Student: The target is small ribosomal subunit protein uS8 from Candidatus Woesebacteria.

Target sequence: MTNYPIGDFLTRIRNAALARRHEVVVDSTNLIRLSAKALERAGFVQDVKEAKGKLSLAICYRRKKPIMLGIKLISKPGLRIYASADDIEARRGPETLLISTPKGVLVSKEAIKQRTGGEVLAKIW

Starting minibinder sequence: SRRLERELRRLEREFKRLYARFQRFKANGNRDPAELDRLDDELDDIYDRLARIALELDRIAAETGRSDRAAQDFADYLSPMMAWMYREIEEYAQ

Predicted complex (target, then binder):
């Protein structure tokens, strides 16, 4: 089975942003909810709402382009990729990581502040 | 697709020329806000064209069940470089 709901969610956000769509609606899971909230805290999306097993959010824009310029999935079914807090802090470049941790789903700055690592779901720029 | 790959290579050349222009602008100590706006607008054009190619690649992969991995990898290489330049322009403008 190649069911990977979090990967499908992140891909839908990427494609919605590239296409200048404003809303994304998906079936909710715990990991999707936590990831959407992390993206909201980081300013990539807004208006995260959940009702009747569906999660909705709006893509954030500045001028005529999305705040989220790109996403690349890192962990995949059958190949999970982890990073420590030190690994995350040592990174250079425009990307921030979306990380599943024992403390919830965090973006790079949050994981560094909380001194926690985890499974790297995606990188976002 | 070979057409999309050629367009990606054209975008890379355009981006590299634009980035070099920005680096020279900074090296000269230039702070002209009109030129910063033009650099940002030209970068927007390159980004929009890259976004259209990325969406086309995803559409083709969905329709055919086969991914053009080389083109996708190239697009995934270019996109973060553009994000970096956007941030450098913003920081320099402050």
């Amino acid at each position: 089975m190649t069911n990977y709901p979090i990967g499908d969610f992140l891909t839908r956000i990427r494609n919605a942003a590239l296409a200048r769509r404003h809303e994304v609606v998906v079936d909710s899971t715990n990991l999707i909810r936590l990831s959407a909230k992390a993206l909201e805290r980081a300013g990539f999306v807004q208006d995260v709402k959940e009702a009747k097993g569906k999660l909705s959010l709006a893509i954030c824009y500045r001028r005529k382009k999305p705040i989220m310029l790109g996403i690349k999935l890192i962990s995949k079914p059958g190949l999970r990729i982890y990073a420590s807090a030190d690994d995350i802090e040592a990174r250079r470049g425009p990307e921030t990581l979306l990380i599943s941790t024992p403390k919830g789903v965090l973006v790079s700055k949050e994981a560094i502040k909380q001194r926690t690592g985890g499974e790297v779901l995606a990188k976002i720029w | 697709s070979r057409r999309l790959e050629r367009e990606l290579r054209r975008l890379e050349r355009e981006f590299k020329r634009l980035y070099a222009r920005f680096q020279r602008f900074k090296a000269n100590g230039n702070r002209d806000p009109a030129e910063l706006d033009r650099l940002d607008d030209e970068l927007d054009d390159i980004y929009d064209r890259l976004a259209r190619i990325a969406l086309e690649l995803d559409r083709i992969a969905a329709e055919t069940g086969r991914s053009d991995r080389a083109a996708q990898d190239f697009a995934d290489y270019l996109s973060p470089m553009m994000a970096w330049m956007y941030r450098e322009i913003e920081e320099y403008a402050q």

Tutor: All structures and binding effects here are computed, not measured.

Student: Might the candidate with D40E and A54I be expected to bind the target more poorly?

Tutor: No, it is predicted to bind better, and becomes the running best. On binder helix 2, D40 only grazes target K65, whereas the longer E40 forms salt bridges with target R63 and K65. I54 packs against target L18, which alanine hardly reaches. Either mutation could supply the gain.

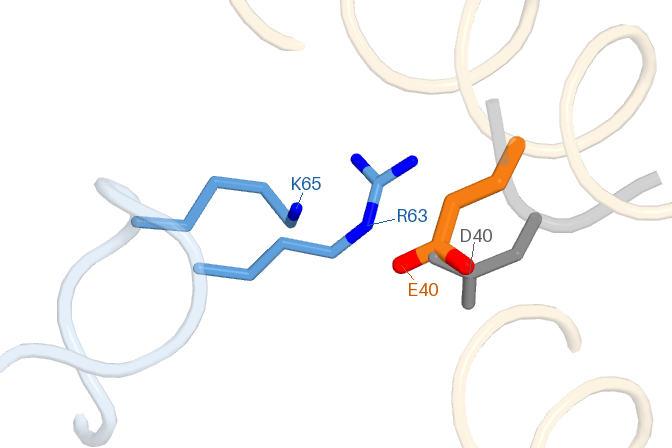
D40E is shown with the old side chain gray, the new one orange, and target R63 and K65 blue. Each close-up shows one of several predicted models, with close polar atoms joined by dashes; the text follows the consensus of the predictions, so the two can differ.

Student: Say whether S79F with E90R hurts or helps binding.

Tutor: It hurts, in the prediction. On helix 3, S79 hydrogen-bonds to target W125, which phenylalanine only brushes. E90R replaces a salt bridge to target R62 with a positive charge near target R62 and K65, probably causing repulsion.

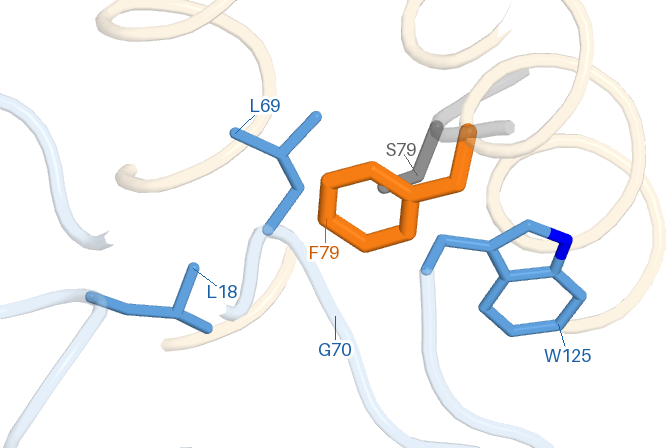
S79F is shown with target L18, L69 and W125.

Student: With Y47F, L55F, D58N and E90N, would the binder hold on more firmly?

Tutor: No, less firmly, as modelled. F47 lacks the hydroxyl that bonds to the backbone of target L69, and F55 loses leucine's packing against target N15, L18 and A19. The neutral N58 and N90 give up salt bridges to target R14 and R62, respectively.

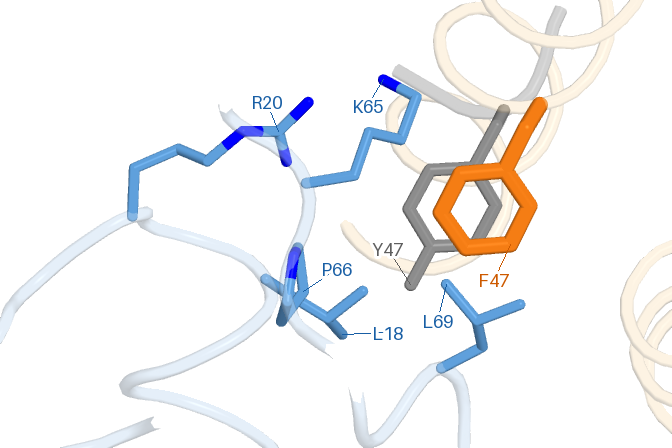
Y47F is shown with target K65, P66 and L69.

Student: I wonder whether D45A, M82I and W84Y make this a weaker binder.

Tutor: It is predicted to be stronger, in fact, so all three join the running best. Positions 45 and 82 have no lasting target contact before or after. On helix 3, Y84 keeps tryptophan's packing against target P94 but not G93. Binder Y47 gains contact with target P66, while binder E90 loses its salt bridge. These contacts don't readily explain the gain.

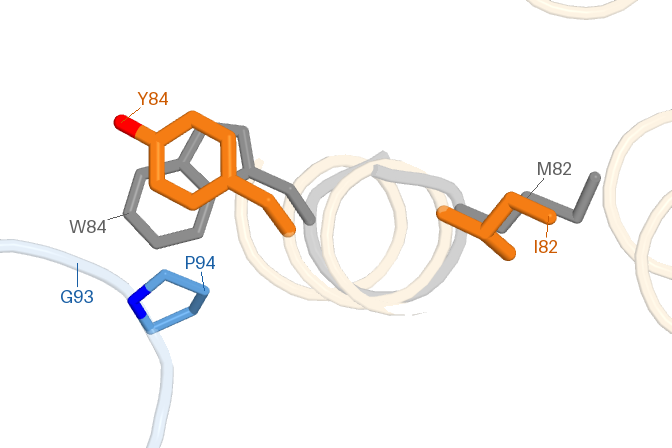
W84Y and M82I are shown with target G93 and P94.

Student: Might P33K, Y47L, A62K and P80M be expected to weaken binding?

Tutor: No, better binding is expected, and all four carry forward. On helix 3, M80 adds target E95 to proline's contact with target W125, and removing proline may steady the helix. On helix 2, L47 loses tyrosine's hydrogen bond but lies against target K65 and L69. Binder K33 stays clear, and K62 skims target N15. Binder D73 gains a salt bridge to target K72, while E40 and D44 lose theirs to target K65. No single mutation can take the credit.

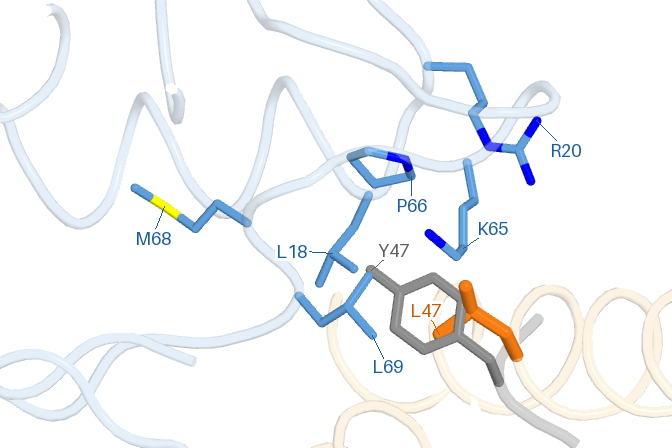
Y47L is shown with target L18, K65, P66 and L69.

Student: Say whether L55P, D76F, M80S and E90A hurt or help.

Tutor: They hurt predicted binding greatly. This candidate cannot be placed reliably on the target, so its contacts are unknown. Proline may disrupt helix 2 where L55 meets the target, and both D76 and M80, which rest against target W125, are replaced.

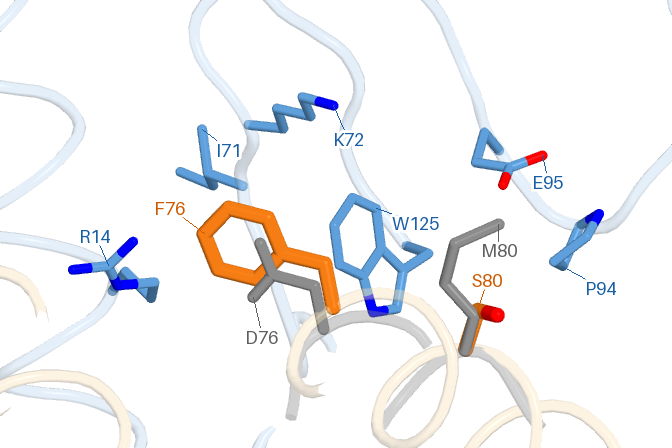
D76F and M80S are shown with target K72, E95 and W125.

Student: Would E40W and D41L give a firmer hold?

Tutor: No, the modelled hold is about as firm, so the running best stays. Both helix 2 acids lose their salt bridges to target R63. W40 instead lies along target R63 and K65, and binder D37 picks up a bridge to R63, which may compensate.

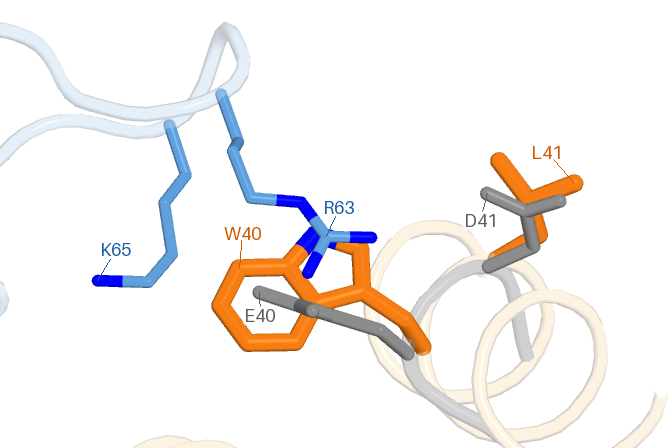
E40W and D41L are shown with target R63 and K65.

Student: Can you tell me if S1D, T64N, S79M and Y86F make a weaker binder?

Tutor: Yes, a weaker one is predicted. M79 trades the hydrogen bond to target W125 for packing against target L69. F86 keeps tyrosine's contact with target K65 but loses L69. Binder positions 1 and 64 remain off the interface.

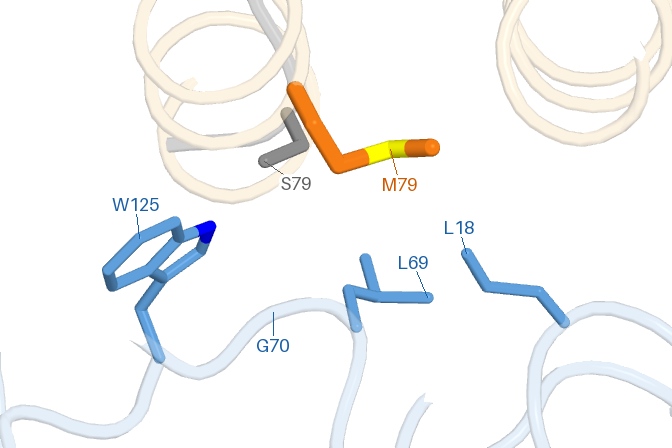
S79M is shown with target L69 and W125.

Student: Might the D41S and R87Q candidate bind more poorly?

Tutor: No, similar binding is expected, and neither mutation is kept. S41 drops a salt bridge to target R63, and Q87 loses arginine's hydrogen bond to the backbone of target P94. Binder E40 regains its bridge to target K65, perhaps offsetting these losses.

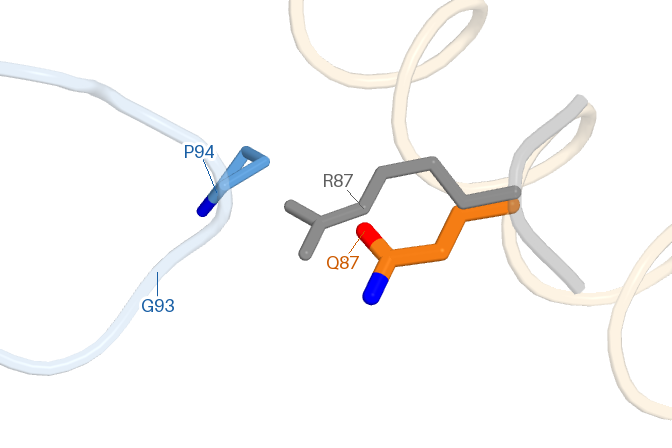
R87Q is shown with target G93 and P94.

Student: Say whether A51L, L55N and E90D hurt or help.

Tutor: They hurt computed binding. A51 and L55 both sit snugly against target L18, whereas the bulkier L51 and polar N55 only graze it, suggesting a poorer hydrophobic fit. D90 forms a salt bridge with target R62, but binder E40 loses its bridge to target R63.

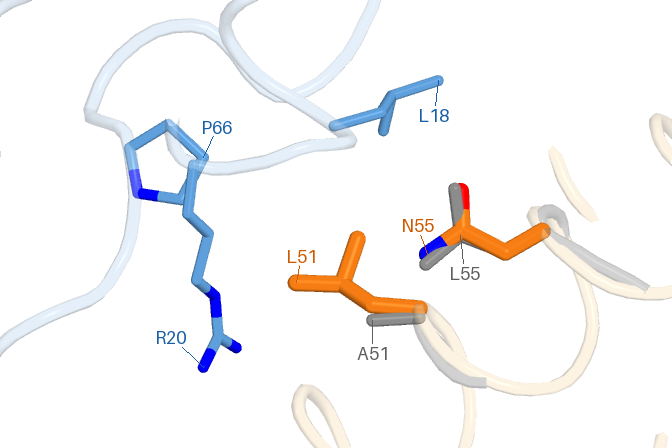
L55N and A51L are shown with target L18, R20 and P66, with the old binder overlaid on the new pose.

Student: With E40R, M80L and Y86Q, would the binder grip more firmly?

Tutor: No, a looser grip is predicted. R40 puts a like charge beside target R63, where glutamate makes a salt bridge. Q86 largely loses the ring's packing against target K65 and L69. L80 still covers target E95 and W125 and adds P94, so it seems a less likely cause.

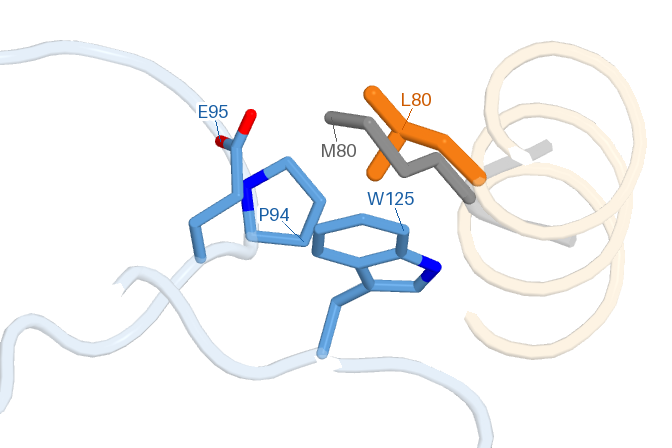
M80L is shown with target P94, E95 and W125.

Student: I wonder whether D58N, D73W, D76M and M80I weaken the binder.

Tutor: Yes, it is modelled as far weaker. N58 loses the salt bridge to target R14 and the hydrogen bond to target N15, and W73 loses the bridge to target K72. M76 and I80 still pack against target W125, so the missing charge pairs are a plausible cause.

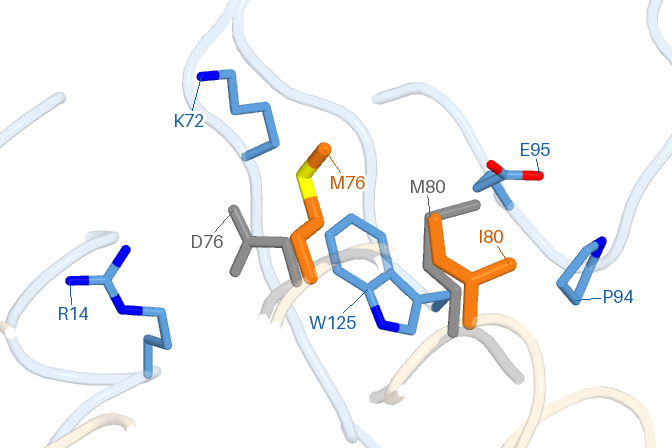
M80I and D76M are shown with target K72, P94 and W125.

Student: Might M80I with E90W be expected to bind more poorly?

Tutor: Yes, poorer binding is expected. I80 retains methionine's contacts and adds target P94, while W90 packs against target R62, which glutamate scarcely reaches. The contacts don't explain the decline.

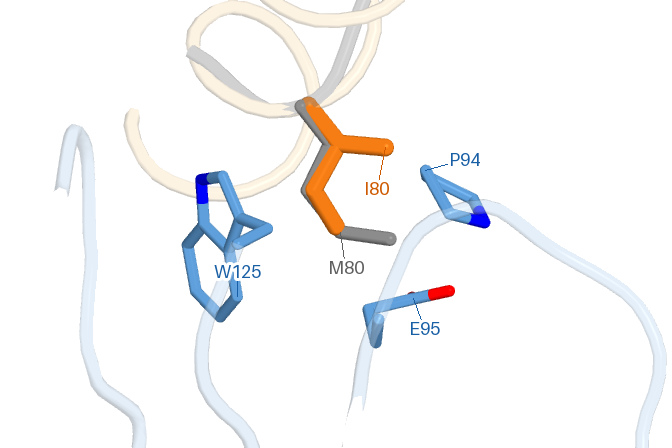
M80I is shown with target P94, E95 and W125.

Student: Say whether D37E with D76P hurts or helps.

Tutor: It hurts, by prediction. E37 loses only a faint contact with target R63. P76 meets target W125 as aspartate does, but binder D73 loses its salt bridge to target K72. Proline lacks a backbone hydrogen-bond donor and may distort helix 3.

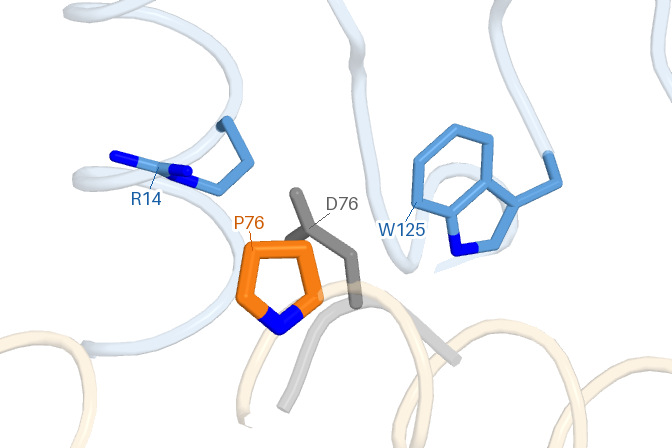
D76P is shown with target R14 and W125.

Student: Would just A51L and L55N give a firmer hold?

Tutor: No, the computed hold is less firm, so this pair is unfavorable even without E90D. L51 again only skims target L18. N55 hydrogen-bonds to that residue's backbone, apparently a poor exchange for leucine's broader packing. Binder D58 also loses its bond to target N15.

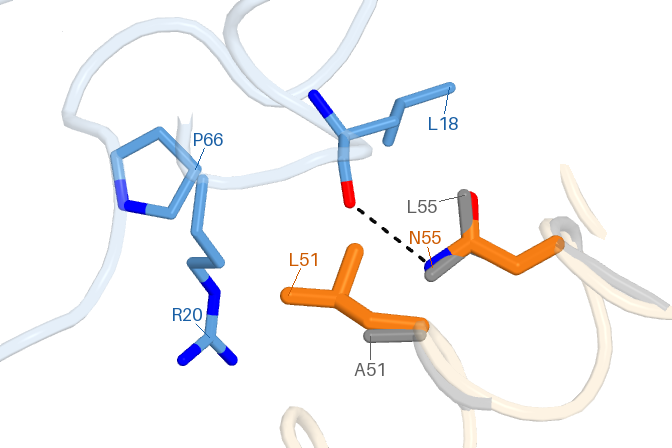
L55N and A51L are shown with target L18, R20 and P66, with the old binder overlaid on the new pose.

Student: Can you tell me if A51G and I54M make a weaker binder?

Tutor: Yes, much weaker in the prediction. M54 packs against target L18 as isoleucine does, but G51 nearly loses alanine's contact with it. Glycine may leave a gap and loosen helix 2, though its effect isn't isolated.

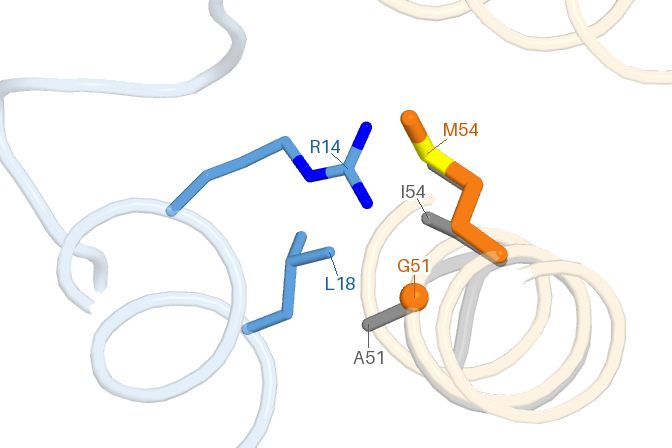
I54M and A51G are shown with target R14 and L18.

Student: Might the candidate with D37N, L55M and D58S bind more poorly?

Tutor: Yes, far poorer binding is expected. M55 keeps target A19 but loses N15 and L18, and the short, neutral S58 holds neither target R14 nor N15. Position 37 grazes target R63 either way, which points toward the other two mutations.

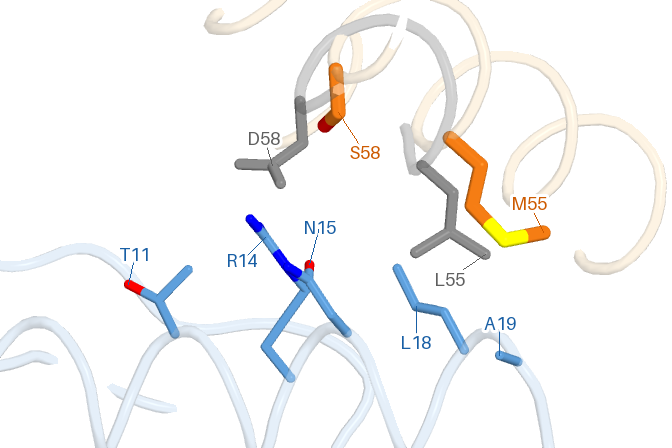
L55M and D58S are shown with target R14, N15, L18 and A19.

Student: Say whether D76V with S79L hurts or helps.

Tutor: It hurts modelled binding severely. Both new residues pack against target W125, and a backbone hydrogen bond from L79 replaces serine's bond to it. Salt bridges from helix 2 shift partly from target R63 toward K65. Position 79 may suit a small polar side chain, but the contacts don't explain so large a drop.

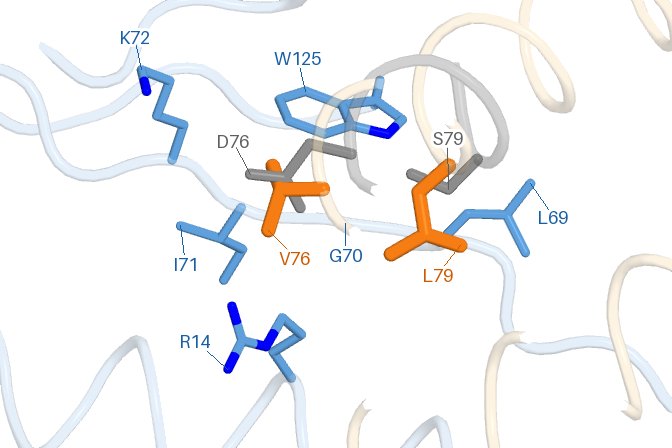
S79L and D76V are shown with target L69, K72 and W125.

Student: With D44Y and R87G, would the binder hold on more firmly?

Tutor: No, about as firmly, as predicted, so neither is kept. Y44 exchanges a salt bridge to target R63 for a hydrogen bond to target R20 and packing against R20, K64 and K65. G87 loses arginine's contact with target P94. The effects may cancel.

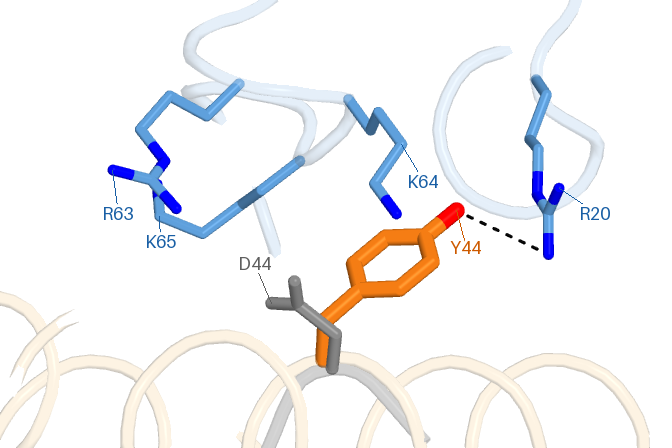
D44Y is shown with target R20, R63, K64 and K65.

Student: Which design is best overall?

Tutor: It carries P33K, D40E, D45A, Y47L, A54I, A62K, P80M, M82I and W84Y. Its modelled interface is confident, and it is predicted to bind far better than the start.

Final sequence: SRRLERELRRLEREFKRLYARFQRFKANGNRDKAELDRLEDELDAILDRLARIILELDRIAKETGRSDRAAQDFADYLSMMIAYMYREIEEYAQ

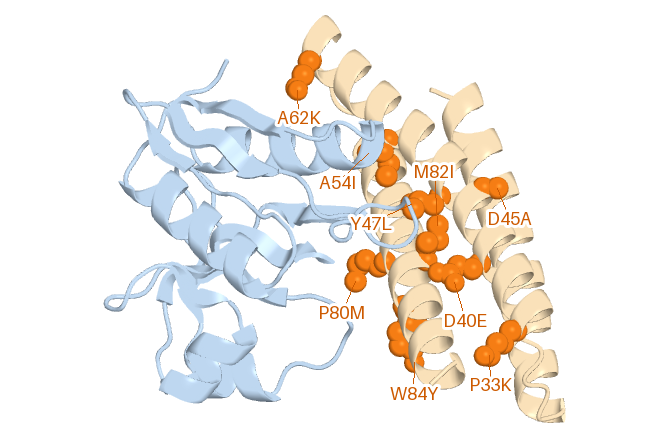
The final complex is shown with the target pale blue, the binder pale orange, and side chains that differ from the start as orange spheres.

Student: What does this target want from a binder?

Tutor: The predictions favor close hydrophobic packing bordered by acids. On binder helix 2, small A51 and aliphatic I54 and L55 surround target L18. Binder L47 and aromatic Y86 cover target K65 and L69. On helix 3, small polar S79 and flexible M80 engage target W125, alongside D76.

Among the binder's acids, D58 pairs with target R14, D48 with target R20, D73 with target K72, and E40, D41 and D44 with target R63. That last cluster and binder R87 appear to tolerate some substitution.

The predictions disfavor removing the acid at 58, replacing A51 or L55, enlarging S79, putting proline within these helices, and placing arginine at 40 or 90 opposite the target's positive charges. Because the mutations come in groups, each single-position preference remains an inference.